# Mutating an antibody Fv against 6-pyruvoyl tetrahydrobiopterin synthase

The target, 6-pyruvoyl tetrahydrobiopterin synthase from Astigmata: MSTIKPLIYLTRIEKFSSAHRLFNQHYNDERKNVDTFGKCTNIHGHNYTLEVTIKGPVNERTGMVMNIVDLKKIIEDNVLNLLDHKYIDKDVEYFFDNGQSPVISTSENICIFIWQQIVKHLPNTVKLHCIKLHETDKNKVKYYGESV

The starting Fv, numbered sequentially along each chain: VH: QVQLQQSDAELVKPGASVKISCKASGYTFTEFAIHWAKQKPEQGLEWIGYIDPERDKTKYNEKFKGKATLTADKSSSTAYMQLNSLTSEDSAVYFCKRKGNGHWGQGTTLTVSS VL: DIQMTQSPASLSVSVGETVTITCRASENILYQLAWYQQKQGKSPQLLVYAASVLADGVPSRFSGSGSGTQYSLKINSLQSEDFGSYYCQHSYNTIRTFGGGTRLEIK

Predicted complex (target, then binder):
């Protein structure tokens, strides 16, 4: 009998470091890239903080929404192993050569990519609620899987 | 000015191998992938694959795996495509290209004839 | 594999006319489509990328449009230098399939 179950939001926080630049490979005039992206056209790095929030009912037998070790492994295998200590625009296929052009390695697009990598590996008993990505102490992006 | 200069036309026998070169100039060679395409007479273009010269990372159209091998030499800013076990079906014009404002090599004609 | 079906295969038109060439993908390619022009004996040249963005130096009489699975290249007020072959190519995934081409000839 499960008439009413509390809905719990569980957040796992991870950190990773990546290099990138903001560059459109279809601009041959370097002036267009510089005008659009400024100094970010040069390769530079960030220490990102990633917050992954899932939601679901508490399992009556375990007392958990999801085993946090399993969530950690999903994030490691599908996000951190792809992004940490990587040059995003060369080492990550999603961003390489603007393969899904124009997919520029902005914090917004990295956040969306992380959502896509996690959502397909979660068990059916939970939902992915939010990906929050901190590029710096002052620059943050959130994605709820929503479209306009 | 971006330029891709390909090696001269080749006439080879069946079963041989050939290595086509693509020398890049006018940009930083390691910043962009080099893609390769095949064009037979009266047929369209076929994408073969790419190489990222900085990382020696390659990707191939499944149709060309085992047929084509893509390499690059950073010191000479030159990409290479080796074609193995040649047959008459490999007779075509082969192009290298860089993404961006239409930067293609001039093409290399390969004729496989016994 | 994403297949690209290009039409028409050939087209005979007069200078000054307006031409439309279409390309259909077997699945949604999310605007990741380029158009190339190829003159006889020459390499292809980029006209349009990302479905609708003109490459640098391409005359404004060329335009690309479309979404999902259906895309078009339009040439307004055709000029004599526009004759040749035209190809679409998707870049949606790692396979970069070309359309079959359209040969544009002067009437």
């Amino acid at each position: 009998m499960s008439t009413i179950k509390p809905l719990i939001y569980l957040t796992r926080i991870e950190k990773f470091s990546s290099a990138h630049r903001l560059f459109n490979q279809h601009y041959n005039d370097e002036r267009k890239n510089v005008d659009t992206f400024g100094k970010c056209t040069n390769i530079h790095g960030h220490n990102y903080t990633l917050e992954v929030t899932i939601k679901g009912p508490v399992n009556e037998r375990t007392g958990m929404v999801m085993n946090i070790v399993d969530l950690k492994k999903i994030i490691e295998d599908n996000v951190l192993n792809l992004l940490d200590h990587k040059y995003i625009d060369k080492d990550v296929e999603y961003f390489f050569d603007n393969g899904q052009s124009p997919v520029i390695s902005t914090s917004e697009n990295i956040c969306i990519f992380i959502w896509q990598q996690i959502v397909k590996h979660l068990p059916n008993t939970v939902k992915l609620h939010c990906i929050k990505l901190h590029e710096t102490d002052k620059n943050k992006v959130k994605y709820y899987g929503e479209s306009v | 000015q971006v330029q891709l200069q390909q090696s001269d036309a080749e006439l080879v026998k069946p079963g041989a191998s050939v290595k086509i070169s693509c020398k890049a100039s006018g940009y930083t060679f390691t910043e962009f992938a080099i893609h390769w395409a095949k064009q037979k007479p009266e047929q369209g273009l076929e994408w073969i694959g790419y190489i990222d010269p900085e990382r020696d990372k390659t990707k191939y159209n499944e149709k060309f795996k085992g047929k084509a091998t893509l390499t690059a030499d950073k010191s000479s800013s030159t990409a290479y495509m080796q074609l193995n076990s040649l047959t008459s079906e490999d007779s075509a014009v082969y192009f290298c290209k860089r993404k961006g404002n239409g930067h293609w090599g001039q093409g290399t004609t390969l004729t496989v004839s016994s | 594999d994403i297949q690209m079906t290009q039409s028409p295969a050939s087209l005979s038109v007069s200078v000054g006319e307006t031409v439309t060439i279409t390309c259909r993908a077997s699945e949604n390619i999310l605007y990741q489509l380029a158009w190339y022009q190829q003159k006889q004996g020459k390499s292809p040249q980029l006209l349009v990328y990302a479905a609708s963005v003109l490459a640098d130096g391409v005359p404004s009489r060329f335009s690309g449009s479309g979404s999902g699975t259906q895309y078009s290249l339009k040439i307004n007020s055709l000029q004599s230098e526009d004759f040749g072959s035209y190809y679409c190519q998707h870049s949606y995934n790692t396979i970069r399939t070309f359309g079959g081409g359209t040969r544009l000839e002067i009437k």

Nothing here has been assayed; all structures and effects on binding are a model's predictions.

## Heavy Tyr50 to Asn, Asp52 to Arg, Glu54 to Asp and Lys99 to Thr

For this variant, the predicted affinity improves. In CDR-H2, Asn50 hydrogen-bonds to target Asp97, whereas tyrosine engaged target Glu93 and Phe96. Heavy Arg52 still rests on target Phe96 but replaces a salt bridge to target Lys90 with a hydrogen bond to its backbone. Heavy Asp54 and Thr99 only graze the target.

Contacts shift away from CDR-H1 toward CDR-H3, where the backbones of Gly100 and Asn101 bond to target His26 and Gln25, respectively. No single mutation can take the credit, and all four pass into the incumbent, the best design so far.

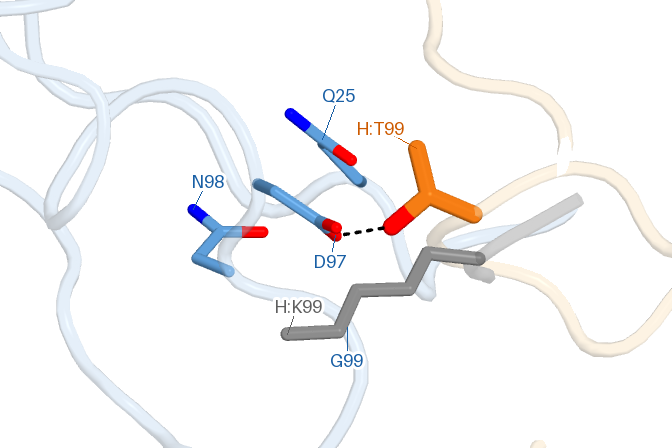
Heavy Lys99 (gray, overlaid on the new pose) to Thr (orange), with target Gln25, Asp97, Asn98 and Gly99 in blue. Here and below, any dashes link polar atoms that lie close in one sampled model; only those that persist from model to model count as bonds in the text.

## Heavy Arg55 to Asp and Asn101 to Pro; light Tyr49 to Val and Tyr92 to His

Predicted binding by this variant trails far behind the incumbent's, and no reliable complex emerges. Heavy Arg55 pairs with target Asp91, which aspartate would probably repel, and proline may disturb the CDR-H3 backbone bond to target Gln25. The light mutations remove tyrosines lying against target His26 and Gln116.

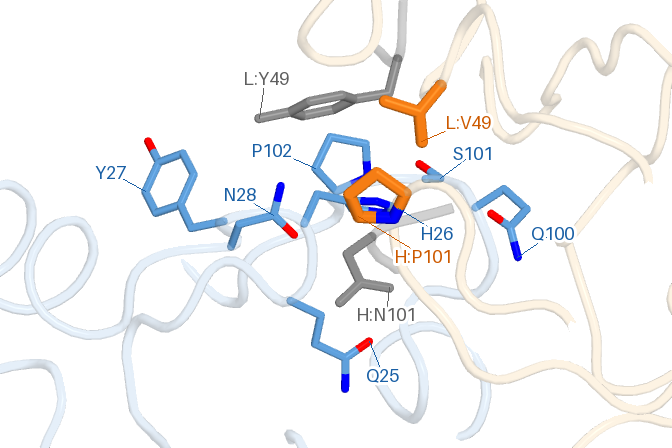
Light Tyr49 to Val and heavy Asn101 to Pro, near target Gln25, His26 and Gln100.

## Light Leu30 to Val and Tyr49 to Lys

Introduced into the binder, this pair severely compromises predicted affinity and leaves the docking uncertain. In the incumbent, Leu30 of CDR-L1 touches target Gln116, while light framework Tyr49 hydrogen-bonds to target Asn24 and lies against target His26. Flexible lysine may be a poor substitute for that ring, though the shorter valine could also contribute.

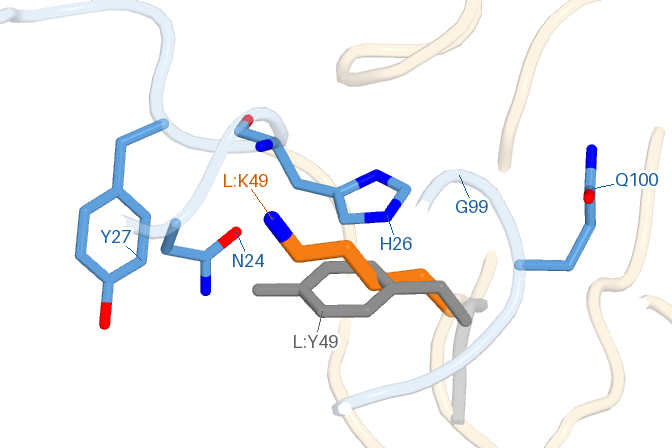
Light Tyr49 to Lys, overlaid on the earlier pose near target Asn24 and His26.

## Heavy Phe32 to Leu; light Ser91 to Lys

As a result of these mutations, computed affinity decreases. Leu32 in CDR-H1 keeps the contact with target Gln25, and Lys91 in CDR-L3 presses against target Gln100, which serine only brushed. Heavy Asn101 even gains a hydrogen bond to target Asn28, so the contacts do not explain the decline.

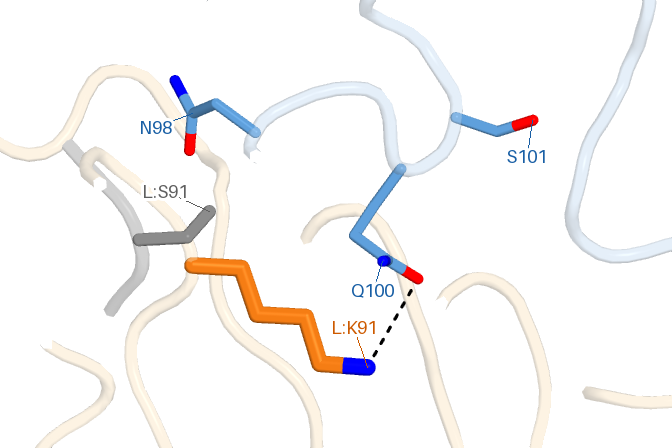
Light Ser91 to Lys, with target Asn98, Gln100 and Ser101.

## Heavy Phe32 to Thr and Arg52 to Trp; light Tyr49 to Asn and Gln89 to Tyr

With these installed, the Fv is expected to prove a far inferior binder, and it cannot be placed reliably. The rings facing target Gln25 and His26 become small polar groups. Meanwhile, bulky aromatics replace heavy Arg52 and light Gln89, the hydrogen-bond partners of target Lys90 and Gln100. Any of these could spoil the fit.

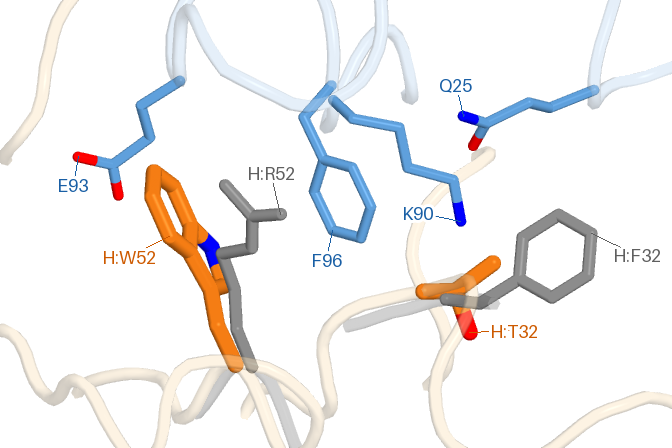
Heavy Arg52 to Trp and Phe32 to Thr, overlaid on the earlier pose near target Gln25, Lys90 and Phe96.

## Heavy Phe32 to Trp; light Tyr49 to Gly, Asp56 to Pro and Thr94 to Gly

For this variant, modelled affinity declines sharply. Heavy Trp32 still meets target Gln25, and light position 94 has no lasting contact either way. The likelier causes are light Gly49, which abandons target Asn24 and His26, and Pro56 in CDR-L2, which forfeits a hydrogen bond to target Asn28 and a salt bridge to target Lys32. The CDR-H3 backbone bonds also disappear.

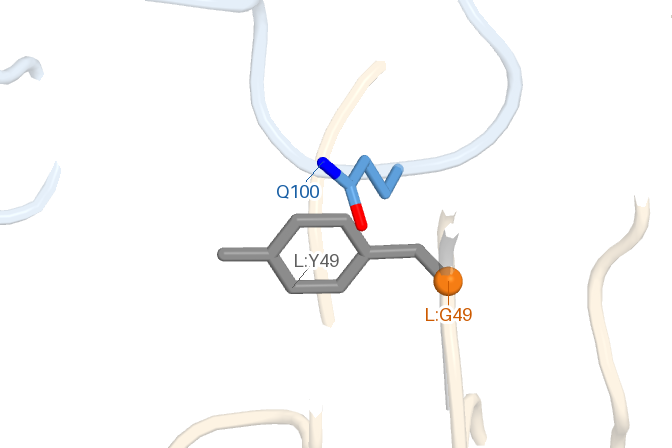
Light Tyr49 to Gly near target Gln100, with the old binder overlaid on the new pose.

## Heavy Gly100 to His; light Ala34 to Thr

Predicted binding by this variant falls short of the incumbent's. Heavy His100 touches target Gln25, His26 and Gln100, but the backbone hydrogen bonds of heavy positions 100 and 101 are lost. In CDR-L1, Thr34 gives up alanine's contact with target Gln100. The added packing apparently fails to repay these losses.

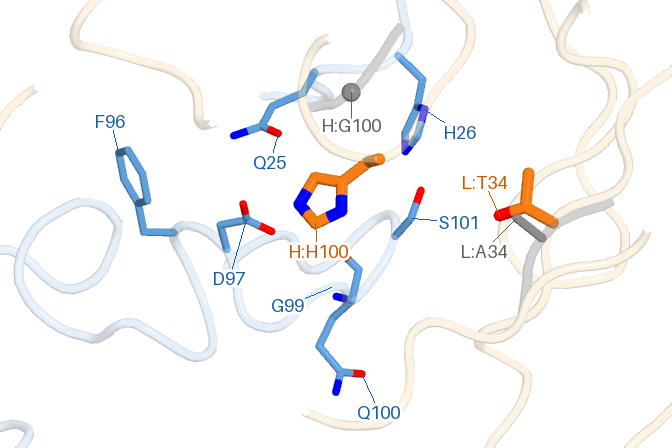
Heavy Gly100 to His and light Ala34 to Thr, with target Gln25, His26 and Gln100.

## Light Tyr92 to Gln

Introduced into CDR-L3, Tyr92 to Gln leaves predicted affinity essentially conserved. Glutamine loses the ring's contact with target Gln116 and merely skims target Asn98, suggesting that this packing contributes little here. The incumbent keeps tyrosine.

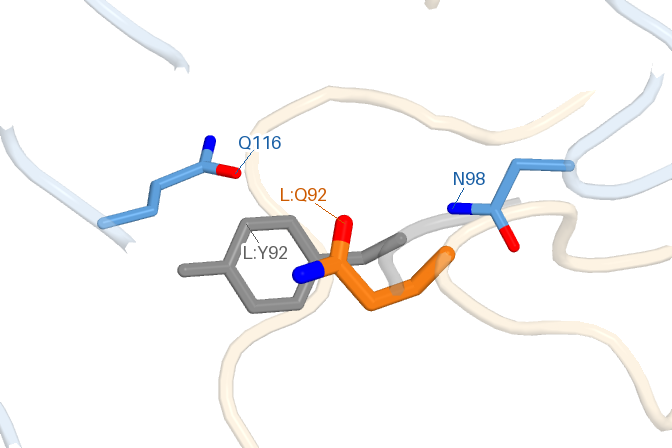
Light Tyr92 to Gln, with target Asn98 and Gln116.

## Heavy Phe32 to Tyr and Arg52 to Asp

As a result of this pair, predicted affinity decreases steeply, with no dependable structure. Tyrosine adds a hydroxyl to the ring beside target Gln25, and aspartate cannot donate arginine's hydrogen bond to the target Lys90 backbone. Yet heavy Asp52 forms a salt bridge in the starting design, so either its surroundings now matter or the tyrosine is costly.

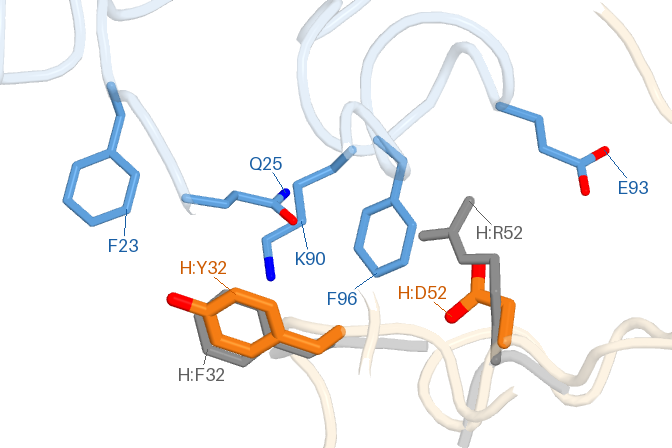
Heavy Arg52 to Asp and Phe32 to Tyr, overlaid on the earlier pose near target Gln25, Lys90 and Phe96.

## Heavy Ala33 to Tyr, Gly100 to Ser and His103 to Ile; light Tyr49 to Asn

With these installed, the Fv is predicted to be an inferior binder. Tyr33 in CDR-H1 gains a hydrogen bond to target Glu93 and lies against target Phe96 and Asp97. However, light Asn49 leaves target Asn24 and His26 for Gln100, and heavy Ile103 loses a faint contact. Hydrogen bonds from the CDR-H3 backbone, heavy Asn50 and light Asp56 vanish too, plausibly outweighing the gain.

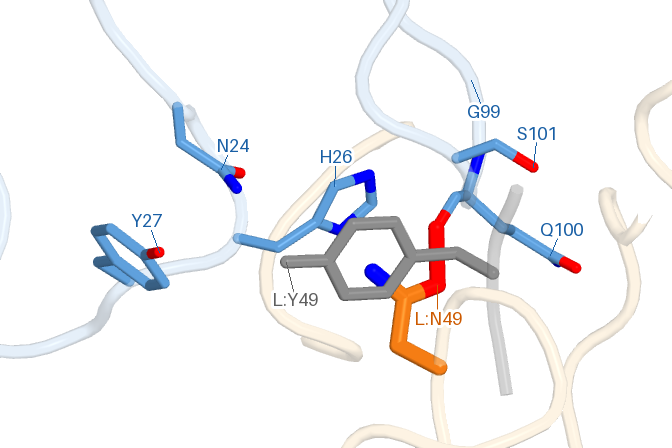
Light Tyr49 to Asn, with target Asn24, His26 and Gln100.

## Heavy Ala33 to Arg, Arg55 to Tyr and Gly100 to Gln; light Thr94 to Arg

For this variant, computed affinity declines greatly, and the binding mode is unresolved. Tyrosine cannot preserve the salt bridge to target Asp91, and long side chains at heavy positions 33 and 100 may crowd target Phe96 and His26. Light Thr94 has no stable contact to lose.

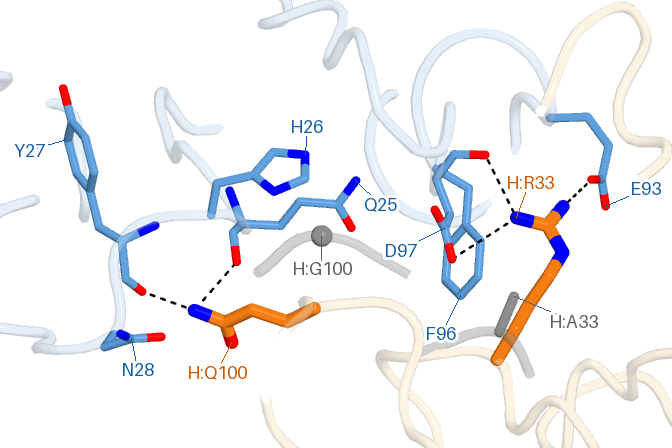
Heavy Gly100 to Gln and Ala33 to Arg, near target His26, Phe96 and Asp97.

## Heavy Thr99 to Asp

Predicted binding by the heavy Thr99 to Asp variant lags far behind the incumbent's. This CDR-H3 threonine lightly touches target Asp97, so aspartate brings like charges together. Repulsion is the probable cause, and a new contact between light Tyr49 and target Pro102 does not compensate.

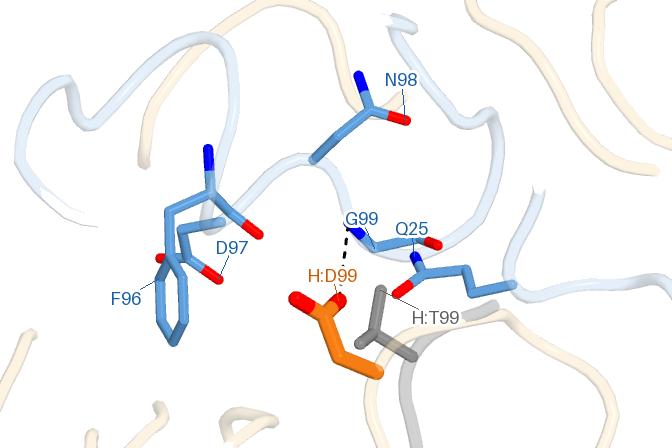
Heavy Thr99 to Asp, with target Gln25, Asp97 and Gly99.

## Light Ile95 to Pro and Arg96 to Gly

Introduced into CDR-L3, this pair gives an improved predicted affinity, and both mutations join the incumbent. Glycine surrenders a salt bridge to target Asp97 and only brushes target Gly99 and Gln100, while light position 95 still lacks a persistent contact. The gains lie elsewhere: heavy His35 and Trp47 now meet target Gln100, and heavy Arg98 pairs with target Glu30. Removing arginine may make room for target Gln100, and proline may shape the loop, but their effects cannot be separated.

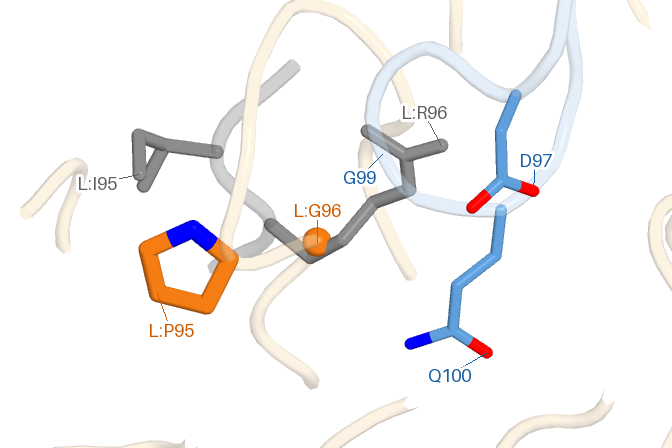
Light Arg96 to Gly and Ile95 to Pro, with target Asp97, Gly99 and Gln100.

## Light His90 to Met

As a result of light His90 to Met, predicted affinity increases, and the mutation is kept. Both side chains scarcely reach target Gly99, so the benefit is probably indirect, perhaps through repacking of CDR-L3. The light Pro95 backbone now hydrogen-bonds to target Gln100, light Tyr92 settles against target Gln116, and heavy Ala33 meets target Asp97.

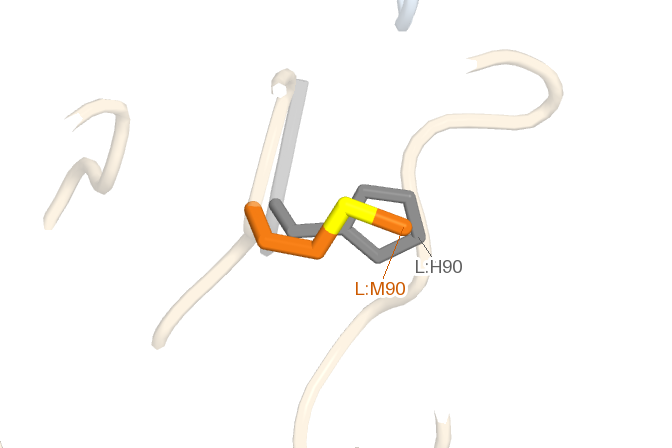
Light His90 to Met, with no target residue close enough to draw.

## Light Ser91 to Gln

With light Ser91 to Gln installed, the Fv is expected to prove a much poorer binder. Serine fits against target Gly99 and Ser101, whereas glutamine retains only the latter. Heavy Phe32 and light Gln32 lose their packing with target Phe23 and Val103, and heavy Asp54 loses its salt bridge to target Lys90. New bonds from heavy Lys57 to target Glu93 and light Gln32 to target Asn98 do not make up for this. The longer side chain may displace the target, consistent with the decline of the earlier lysine-containing variant.

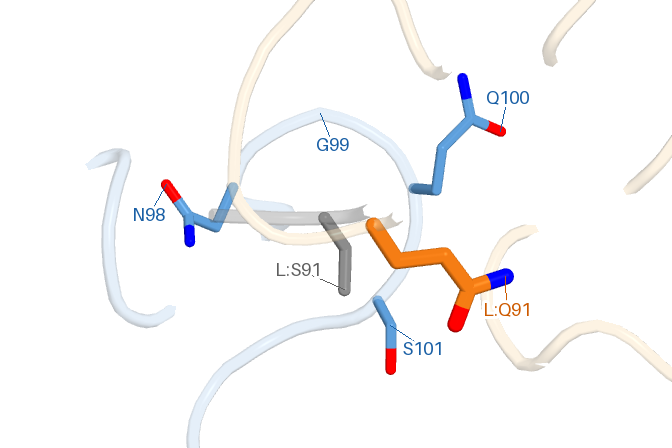
Light Ser91 to Gln, with target Asn98, Gly99, Gln100 and Ser101.

## The resulting design

The best design combines heavy Tyr50 to Asn, Asp52 to Arg, Glu54 to Asp and Lys99 to Thr with light His90 to Met, Ile95 to Pro and Arg96 to Gly. It is predicted to bind far better than the starting Fv, through a confidently modelled interface.

Its sequence: VH: QVQLQQSDAELVKPGASVKISCKASGYTFTEFAIHWAKQKPEQGLEWIGNIRPDRDKTKYNEKFKGKATLTADKSSSTAYMQLNSLTSEDSAVYFCKRTGNGHWGQGTTLTVSS VL: DIQMTQSPASLSVSVGETVTITCRASENILYQLAWYQQKQGKSPQLLVYAASVLADGVPSRFSGSGSGTQYSLKINSLQSEDFGSYYCQMSYNTPGTFGGGTRLEIK

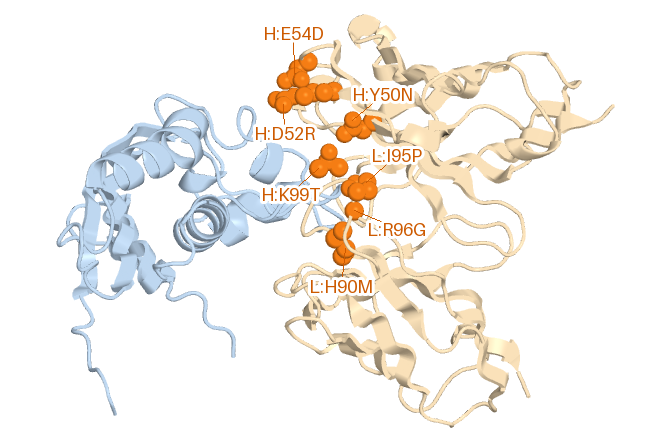
The final complex, with the target pale blue, the binder pale orange and the mutated side chains as orange spheres.

## What this target wants from a binder

The predictions favor a close, polar fit around the target loop from Asp97 to Ser101. Target Asp97 takes hydrogen bonds from heavy His35, Asn50 and Thr99. Target Gln100 rests against heavy His35 and Trp47 and bonds to heavy Lys97, light Gln89 and both CDR3 backbones. In CDR-L3, the preferred combination is Met90, a small Ser91, and Pro95 with Gly96, even at the price of a salt bridge.

Around this center, heavy Asp54, Arg55, Lys59 and Arg98 complement the charges of target Lys90, Asp91, Glu93 and Glu30, respectively, and light Asp56 pairs with target Lys32. The predictions also favor keeping aromatic light Tyr49 and heavy Phe32, along with heavy Arg52 and Gly100, although replacements for these appear only alongside other mutations. The clearest things to avoid, each isolated by a single mutation, are a negative charge at heavy position 99 and a longer side chain such as glutamine at light position 91.